Mutating a minibinder against a Hymenobacter Hpt domain-containing protein

Target: MSSSHPAEPACTNHTPLYNLSALGRLAHDAGFVREFKQLVLQEMPERLADLEAAVTAANWTRVVRESHSLKSTMGQLGLPEPAHLLRQMELAAASQPVRAQLRGWLRRLRLAVAPVLLAFQQELRADRFAPVIR

Starting binder: MDNKRVVKFIIDLLLFQVKRGIKISRSFLDSFIKFYGEVTGLSPEEVDRLEKKVEDAKDNFEALRKFLKDLADVVDD

Nothing here is measured: all structures and effects on binding are a model's predictions.

1. Problem: In the starting binder, our first baseline, Arg20 pairs with target Glu46 and Asp50, Phe28 contacts target Phe32, Glu35, Phe36 and Leu39, and Phe35 meets target Arg25 and Leu26. What does R20Y/F28R/F35E do? Solution: Predicted binding is greatly reduced, and no reliable complex emerges. Losing salt bridges while putting charges against nonpolar surface is the likely cause.

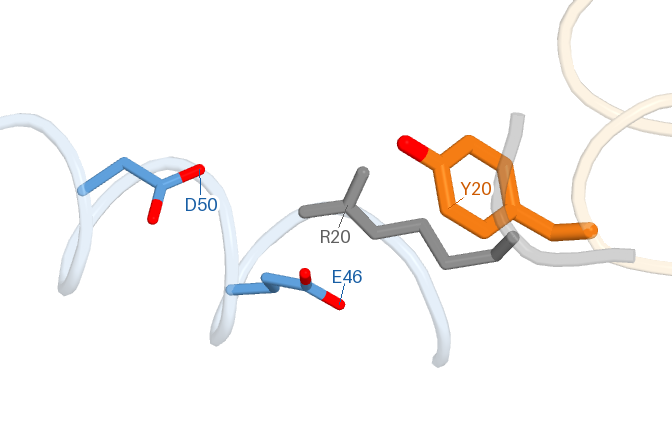
R20Y overlaid on the baseline pose near target Glu46 and Asp50, with the old side chain gray, the new orange and target residues blue. The close-ups each come from a single predicted structure, whose polar contacts are dashed; the description keeps to bonds found in a majority of the models.

2. Problem: Binder Val6 touches target Leu23, and binder Glu38 forms a salt bridge with target Arg25. How does V6A/E38K fare? Solution: The modelled interaction gets much weaker. Ala6 still reaches Leu23, but Lys38 brings a positive charge beside Arg25, suggesting repulsion.

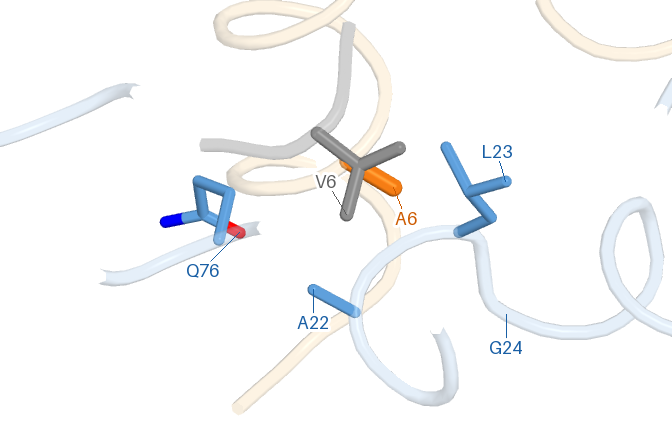
V6A beside target Ala22, Leu23 and Gln76.

3. Problem: Binder Phe9 rests against target Leu23, Phe36, Thr73 and Gln76, while the binder's loop residue Ser25 hydrogen-bonds to target Glu35. What follows from F9L/S25I? Solution: Predicted binding is sharply reduced. The smaller Leu9 misses Leu23, and Ile25 touches Glu35 without hydrogen bonding. Either loss could matter.

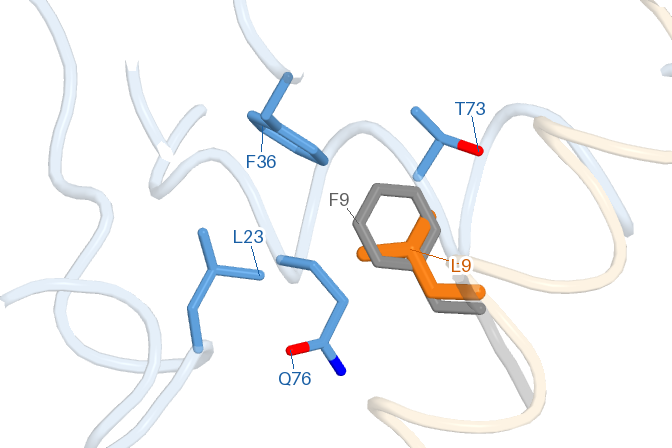
F9L among target Leu23, Phe36, Thr73 and Gln76.

4. Problem: Binder Gln17 hydrogen-bonds to the target's Glu43 and Leu39 backbone, while binder Ser25 and Glu38 pair with target Glu35 and Arg25. What about Q17M/S25Y/E38W? Solution: The modelled interaction weakens. The new side chains keep these neighbours, but packing apparently cannot replace the hydrogen bonds and salt bridge.

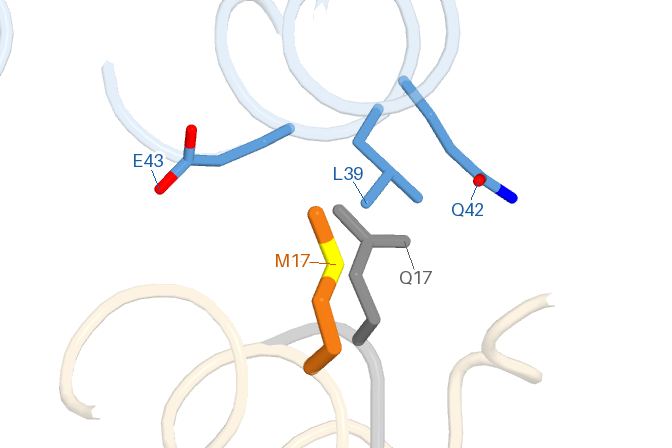
Q17M near target Leu39, Gln42 and Glu43.

5. Problem: On the binder's second helix, Ser31 hydrogen-bonds to target Asp29, and Phe35 lies against target Arg25 and Leu26. What does S31A/F35H change? Solution: Predicted binding is reduced. Ala31 touches target Phe32 but loses the hydrogen bond, and His35 retains only Leu26. Both losses may contribute.

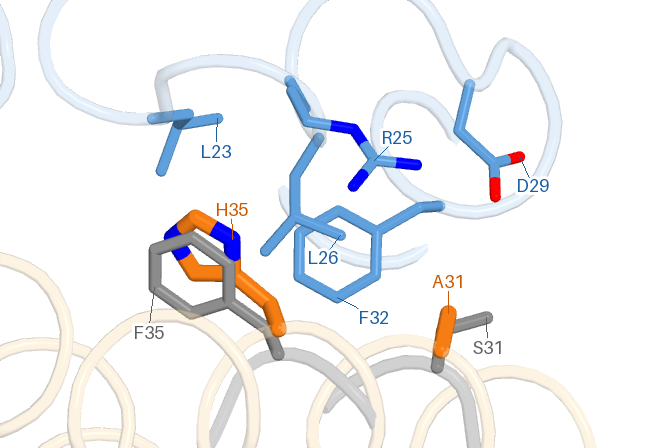
S31A/F35H with target Arg25, Leu26, Asp29 and Phe32.

6. Problem: Binder Leu13 and Phe28 both contact target Phe36 and Leu39. How does L13I/F28Y compare? Solution: The modelled interaction gets far weaker. Both positions keep their partners, though binder Ser31 loses its bond to target Asp29. The contacts do not explain so large an effect.

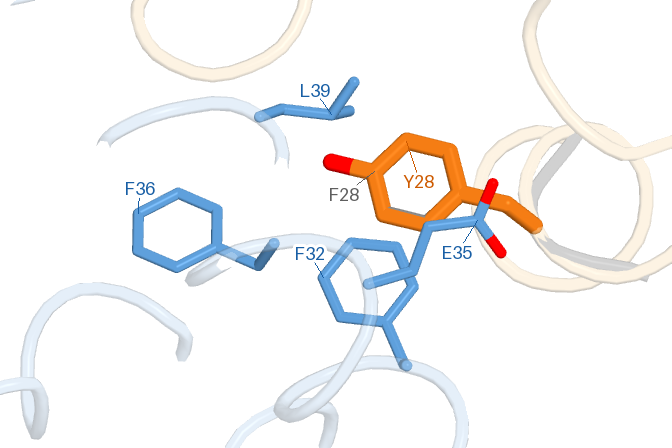
F28Y against target Phe32, Glu35, Phe36 and Leu39.

7. Problem: On the binder's first helix, Val6 touches target Leu23, Ile10 touches target Phe32, and Asp12 makes no lasting contact. What comes of V6A/I10L/D12N? Solution: Predicted binding is improved, and this becomes the baseline. Leu10 reaches target Leu23, Phe32 and Phe36, Ala6 only grazes the target, and Asn12 stays clear. Leucine plausibly fills the hydrophobic patch better, though no round isolates it.

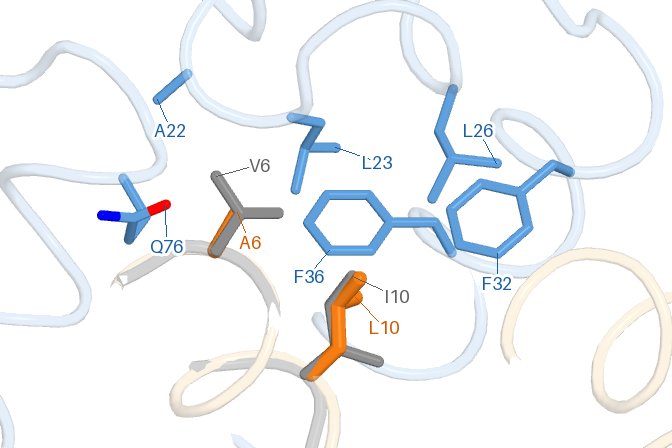
V6A/I10L near target Leu23, Phe32 and Phe36.

8. Problem: Binder Ala6 grazes target Leu23; binder Leu13 contacts target Phe36, Leu39, Val40 and Glu43; binder Phe16 lies across target Glu43, Glu46 and Arg47. What does A6I/L13E/F16Y do? Solution: The modelled interaction gets weaker. Ile6 meets Leu23, Tyr16 hydrogen-bonds to target Asp50, and Glu13 bonds with target Arg47 and Thr73. However, Glu13 abandons the hydrophobic contacts and sits near the negative Glu43, probably outweighing those gains.

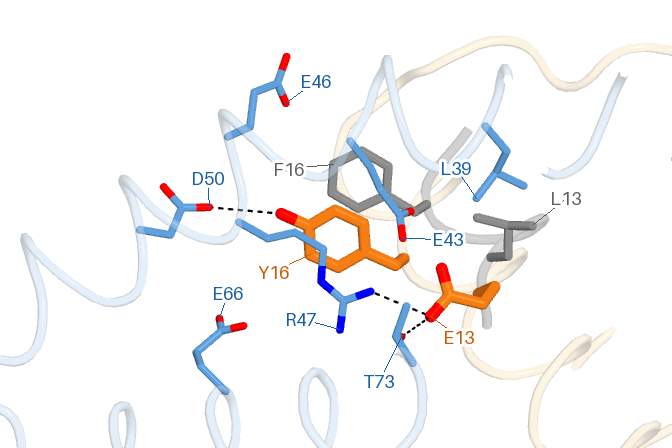
L13E/F16Y with target Glu43, Arg47, Asp50 and Thr73.

9. Problem: Binder Met1 has no stable partner, and binder Gln17 touches target Leu39 and hydrogen-bonds to its backbone. How does M1S/Q17N fare? Solution: The modelled interaction gets stronger, so both mutations join the baseline. Asn17 keeps the bond and adds contact with target Gln42, while binder Ile24 now reaches Leu39. Ser1 stays free, so a closer fit around the shorter amide is a plausible, unproven explanation.

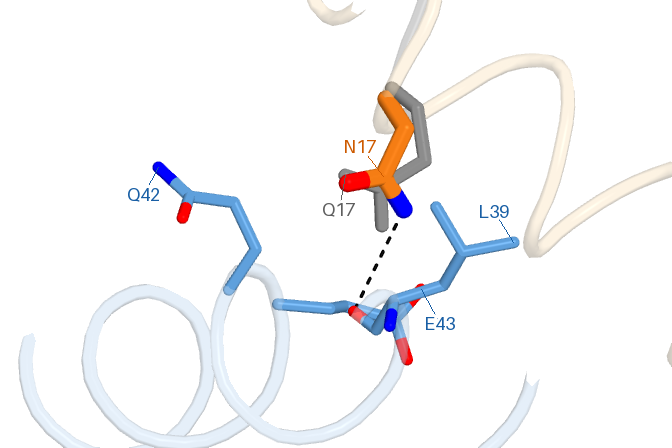
Q17N beside target Leu39, Gln42 and Glu43.

10. Problem: Binder Ala6 now rests on target Leu23, binder Phe16 spans target Glu43, Glu46 and Arg47, and binder Arg20 pairs with Glu46. What about A6S/F16L/R20E? Solution: Predicted binding is reduced. Ser6 hydrogen-bonds to the target's Gln76 and Ala22 backbone, but Leu16 misses Glu46, and Glu20 is probably repelled by both target glutamates.

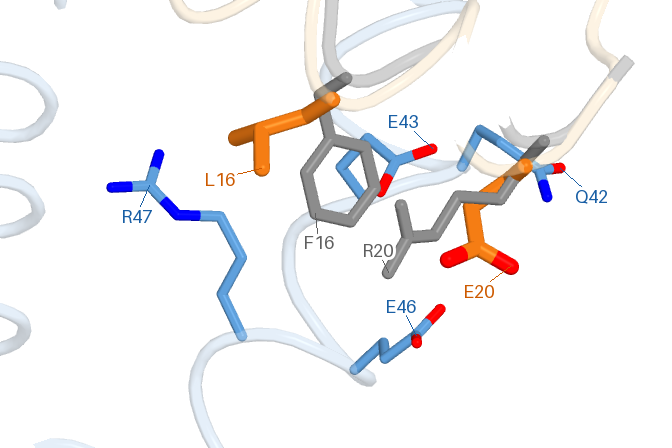
F16L/R20E facing target Glu43, Glu46 and Arg47.

11. Problem: Binder Leu13 and Phe28 share target Phe36 and Leu39. What follows from L13M/F28L? Solution: A weaker modelled interaction results. Met13 keeps both partners but loses target Glu43, while Leu28 reaches only target Phe32 and Glu35. Leucine may be too small to replace the ring.

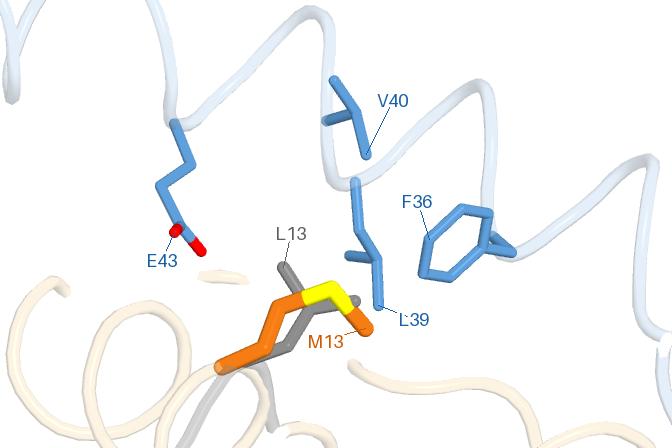
L13M among target Phe36, Leu39, Val40 and Glu43.

12. Problem: Binder Ala6 meets target Leu23, and binder Phe16 covers target Glu43, Glu46 and Arg47. How does A6E/F16E compare? Solution: Predicted binding is greatly reduced. Glu6 touches target Ala22 and Leu23, and Glu16 retains Glu43 and Arg47 without a salt bridge. Partly burying unpaired charges is probably costly.

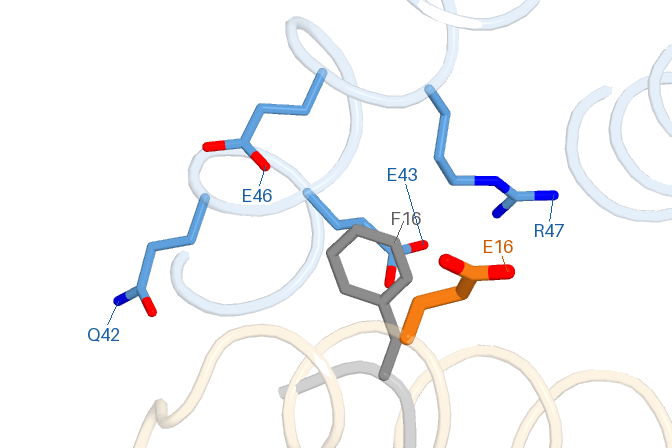
F16E near target Glu43, Glu46 and Arg47.

13. Problem: Binder Asp2 brushes target Ala22, and binder Leu10 nestles among target Leu23, Phe32 and Phe36. What does D2S/L10R do? Solution: The modelled interaction gets much weaker, leaving the binder's placement uncertain. A long, charged arginine likely cannot settle into this hydrophobic patch.

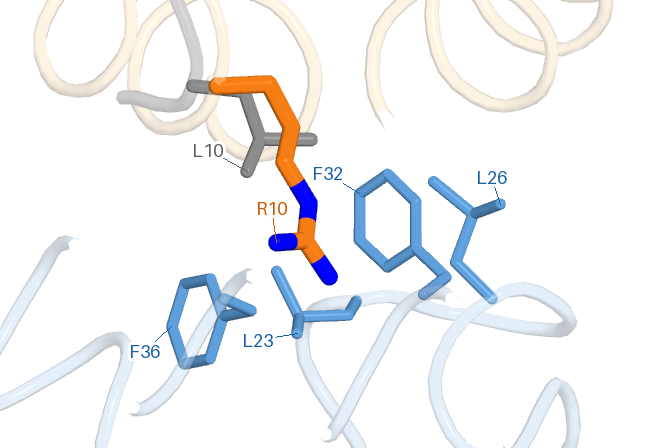
L10R overlaid on the baseline pose near target Leu23, Phe32 and Phe36.

14. Problem: Binder Ala6, Ile22 and Glu38 contact target Leu23, Gln42 and Arg25, respectively. What comes of A6I/I22T/E38N? Solution: Predicted binding is reduced. Ile6 adds target Ala22, but binder Leu10 loses Leu23, and Thr22 and Asn38 hardly reach their partners. Looser packing and the missing salt bridge may both count.

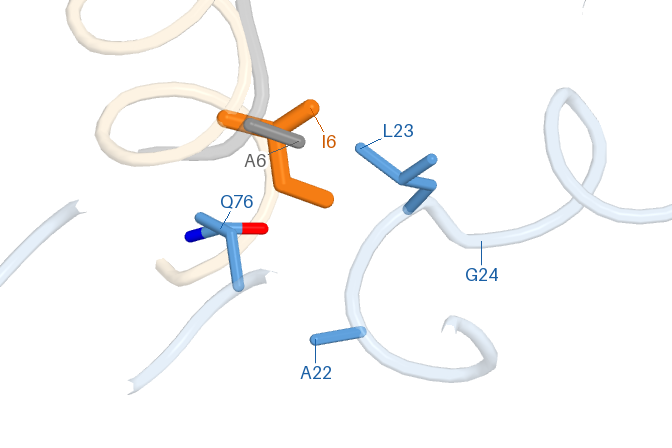
A6I beside target Ala22, Leu23 and Gln76.

15. Problem: Binder Phe9 contacts target Leu23, Phe36, Thr73 and Gln76; binder Phe16 covers target Glu43, Glu46 and Arg47; binder Ala63 has no regular partner. What about F9D/F16Y/A63K? Solution: The modelled interaction weakens. Tyr16 misses Glu46, and Lys63 stays free. Asp9 trades the ring's packing for a hydrogen bond to target Ser72, probably a poor exchange.

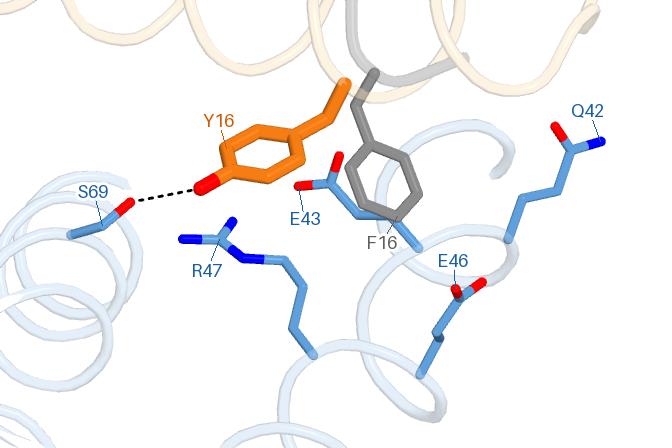
F16Y with target Glu43, Glu46 and Arg47.

16. Problem: Binder Leu10 sits among target Leu23, Phe32 and Phe36, while binder Phe16 and Glu38 have target Glu46 and Arg25 among their respective partners. How does L10F/F16M/E38S fare? Solution: Predicted binding is sharply reduced. Phe10 gains no new neighbours, Met16 loses Glu46, and Ser38 leaves the interface. The lost salt bridge to Arg25 likely contributes.

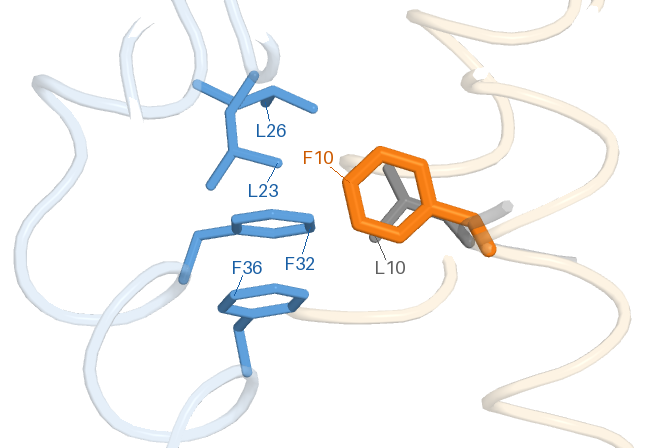
L10F among target Leu23, Leu26, Phe32 and Phe36.

17. Problem: Binder Phe16 lies over target Glu43, Glu46 and Arg47, and binder Phe35 touches target Leu26. What does F16D/F35I change? Solution: The modelled interaction gets far weaker. Ile35 keeps Leu26, and Asp16 forms a salt bridge with Arg47 but sits near Glu43. Repulsion and lost ring packing probably outweigh the new bridge.

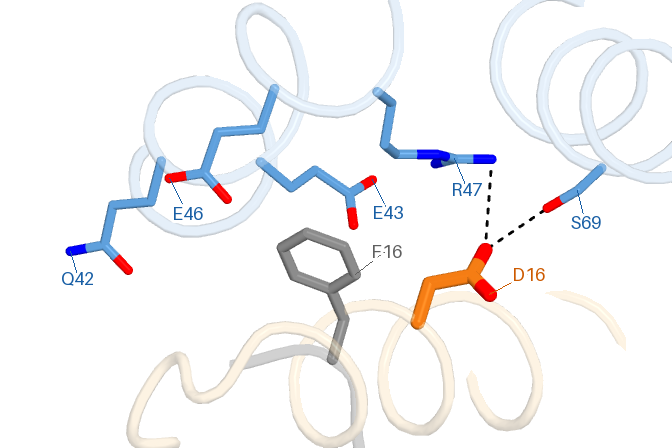
F16D facing target Glu43, Glu46 and Arg47.

The best design comes from round 9 and carries M1S/V6A/I10L/D12N/Q17N, with predicted binding greatly improved over the start.

Final binder: SDNKRAVKFLINLLLFNVKRGIKISRSFLDSFIKFYGEVTGLSPEEVDRLEKKVEDAKDNFEALRKFLKDLADVVDD

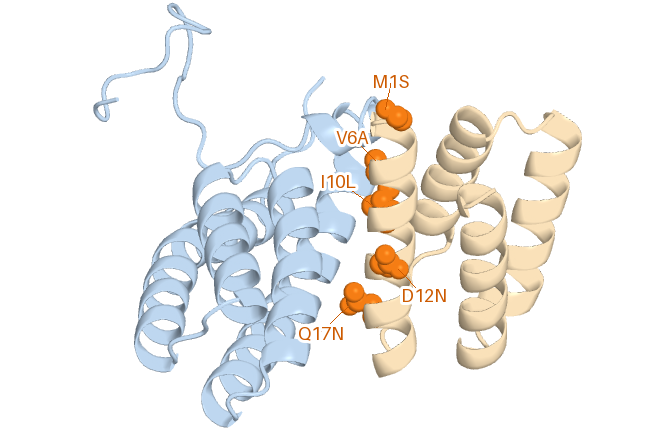
The final complex, with the target pale blue, the binder pale orange and mutated side chains as orange spheres.

What does this target want? Because mutations come in groups, the preferences at individual positions are inferred. The predictions favor a hydrophobic core of binder Phe9, Leu10, Leu13 and Phe28 over target Leu23, Phe32, Phe36 and Leu39. Around it, they favor a small Ala6 on the binder, with binder Phe35 on target Leu26 and binder Phe16 across target Glu43, Glu46 and Arg47.

At the edges, they favor matched polar groups. Binder Arg20 and Glu38 form salt bridges with target Glu46 and Arg25, respectively. Binder Asn17, Ser25 and Ser31 hydrogen-bond to the target's Leu39 backbone, Glu35 and Asp29, in that order.

The predictions argue against charges in the core, acids at binder position 16, smaller replacements for the interface rings, and reversed or removed salt bridges. Even conservative core mutations such as L13I/F28Y can greatly reduce predicted binding.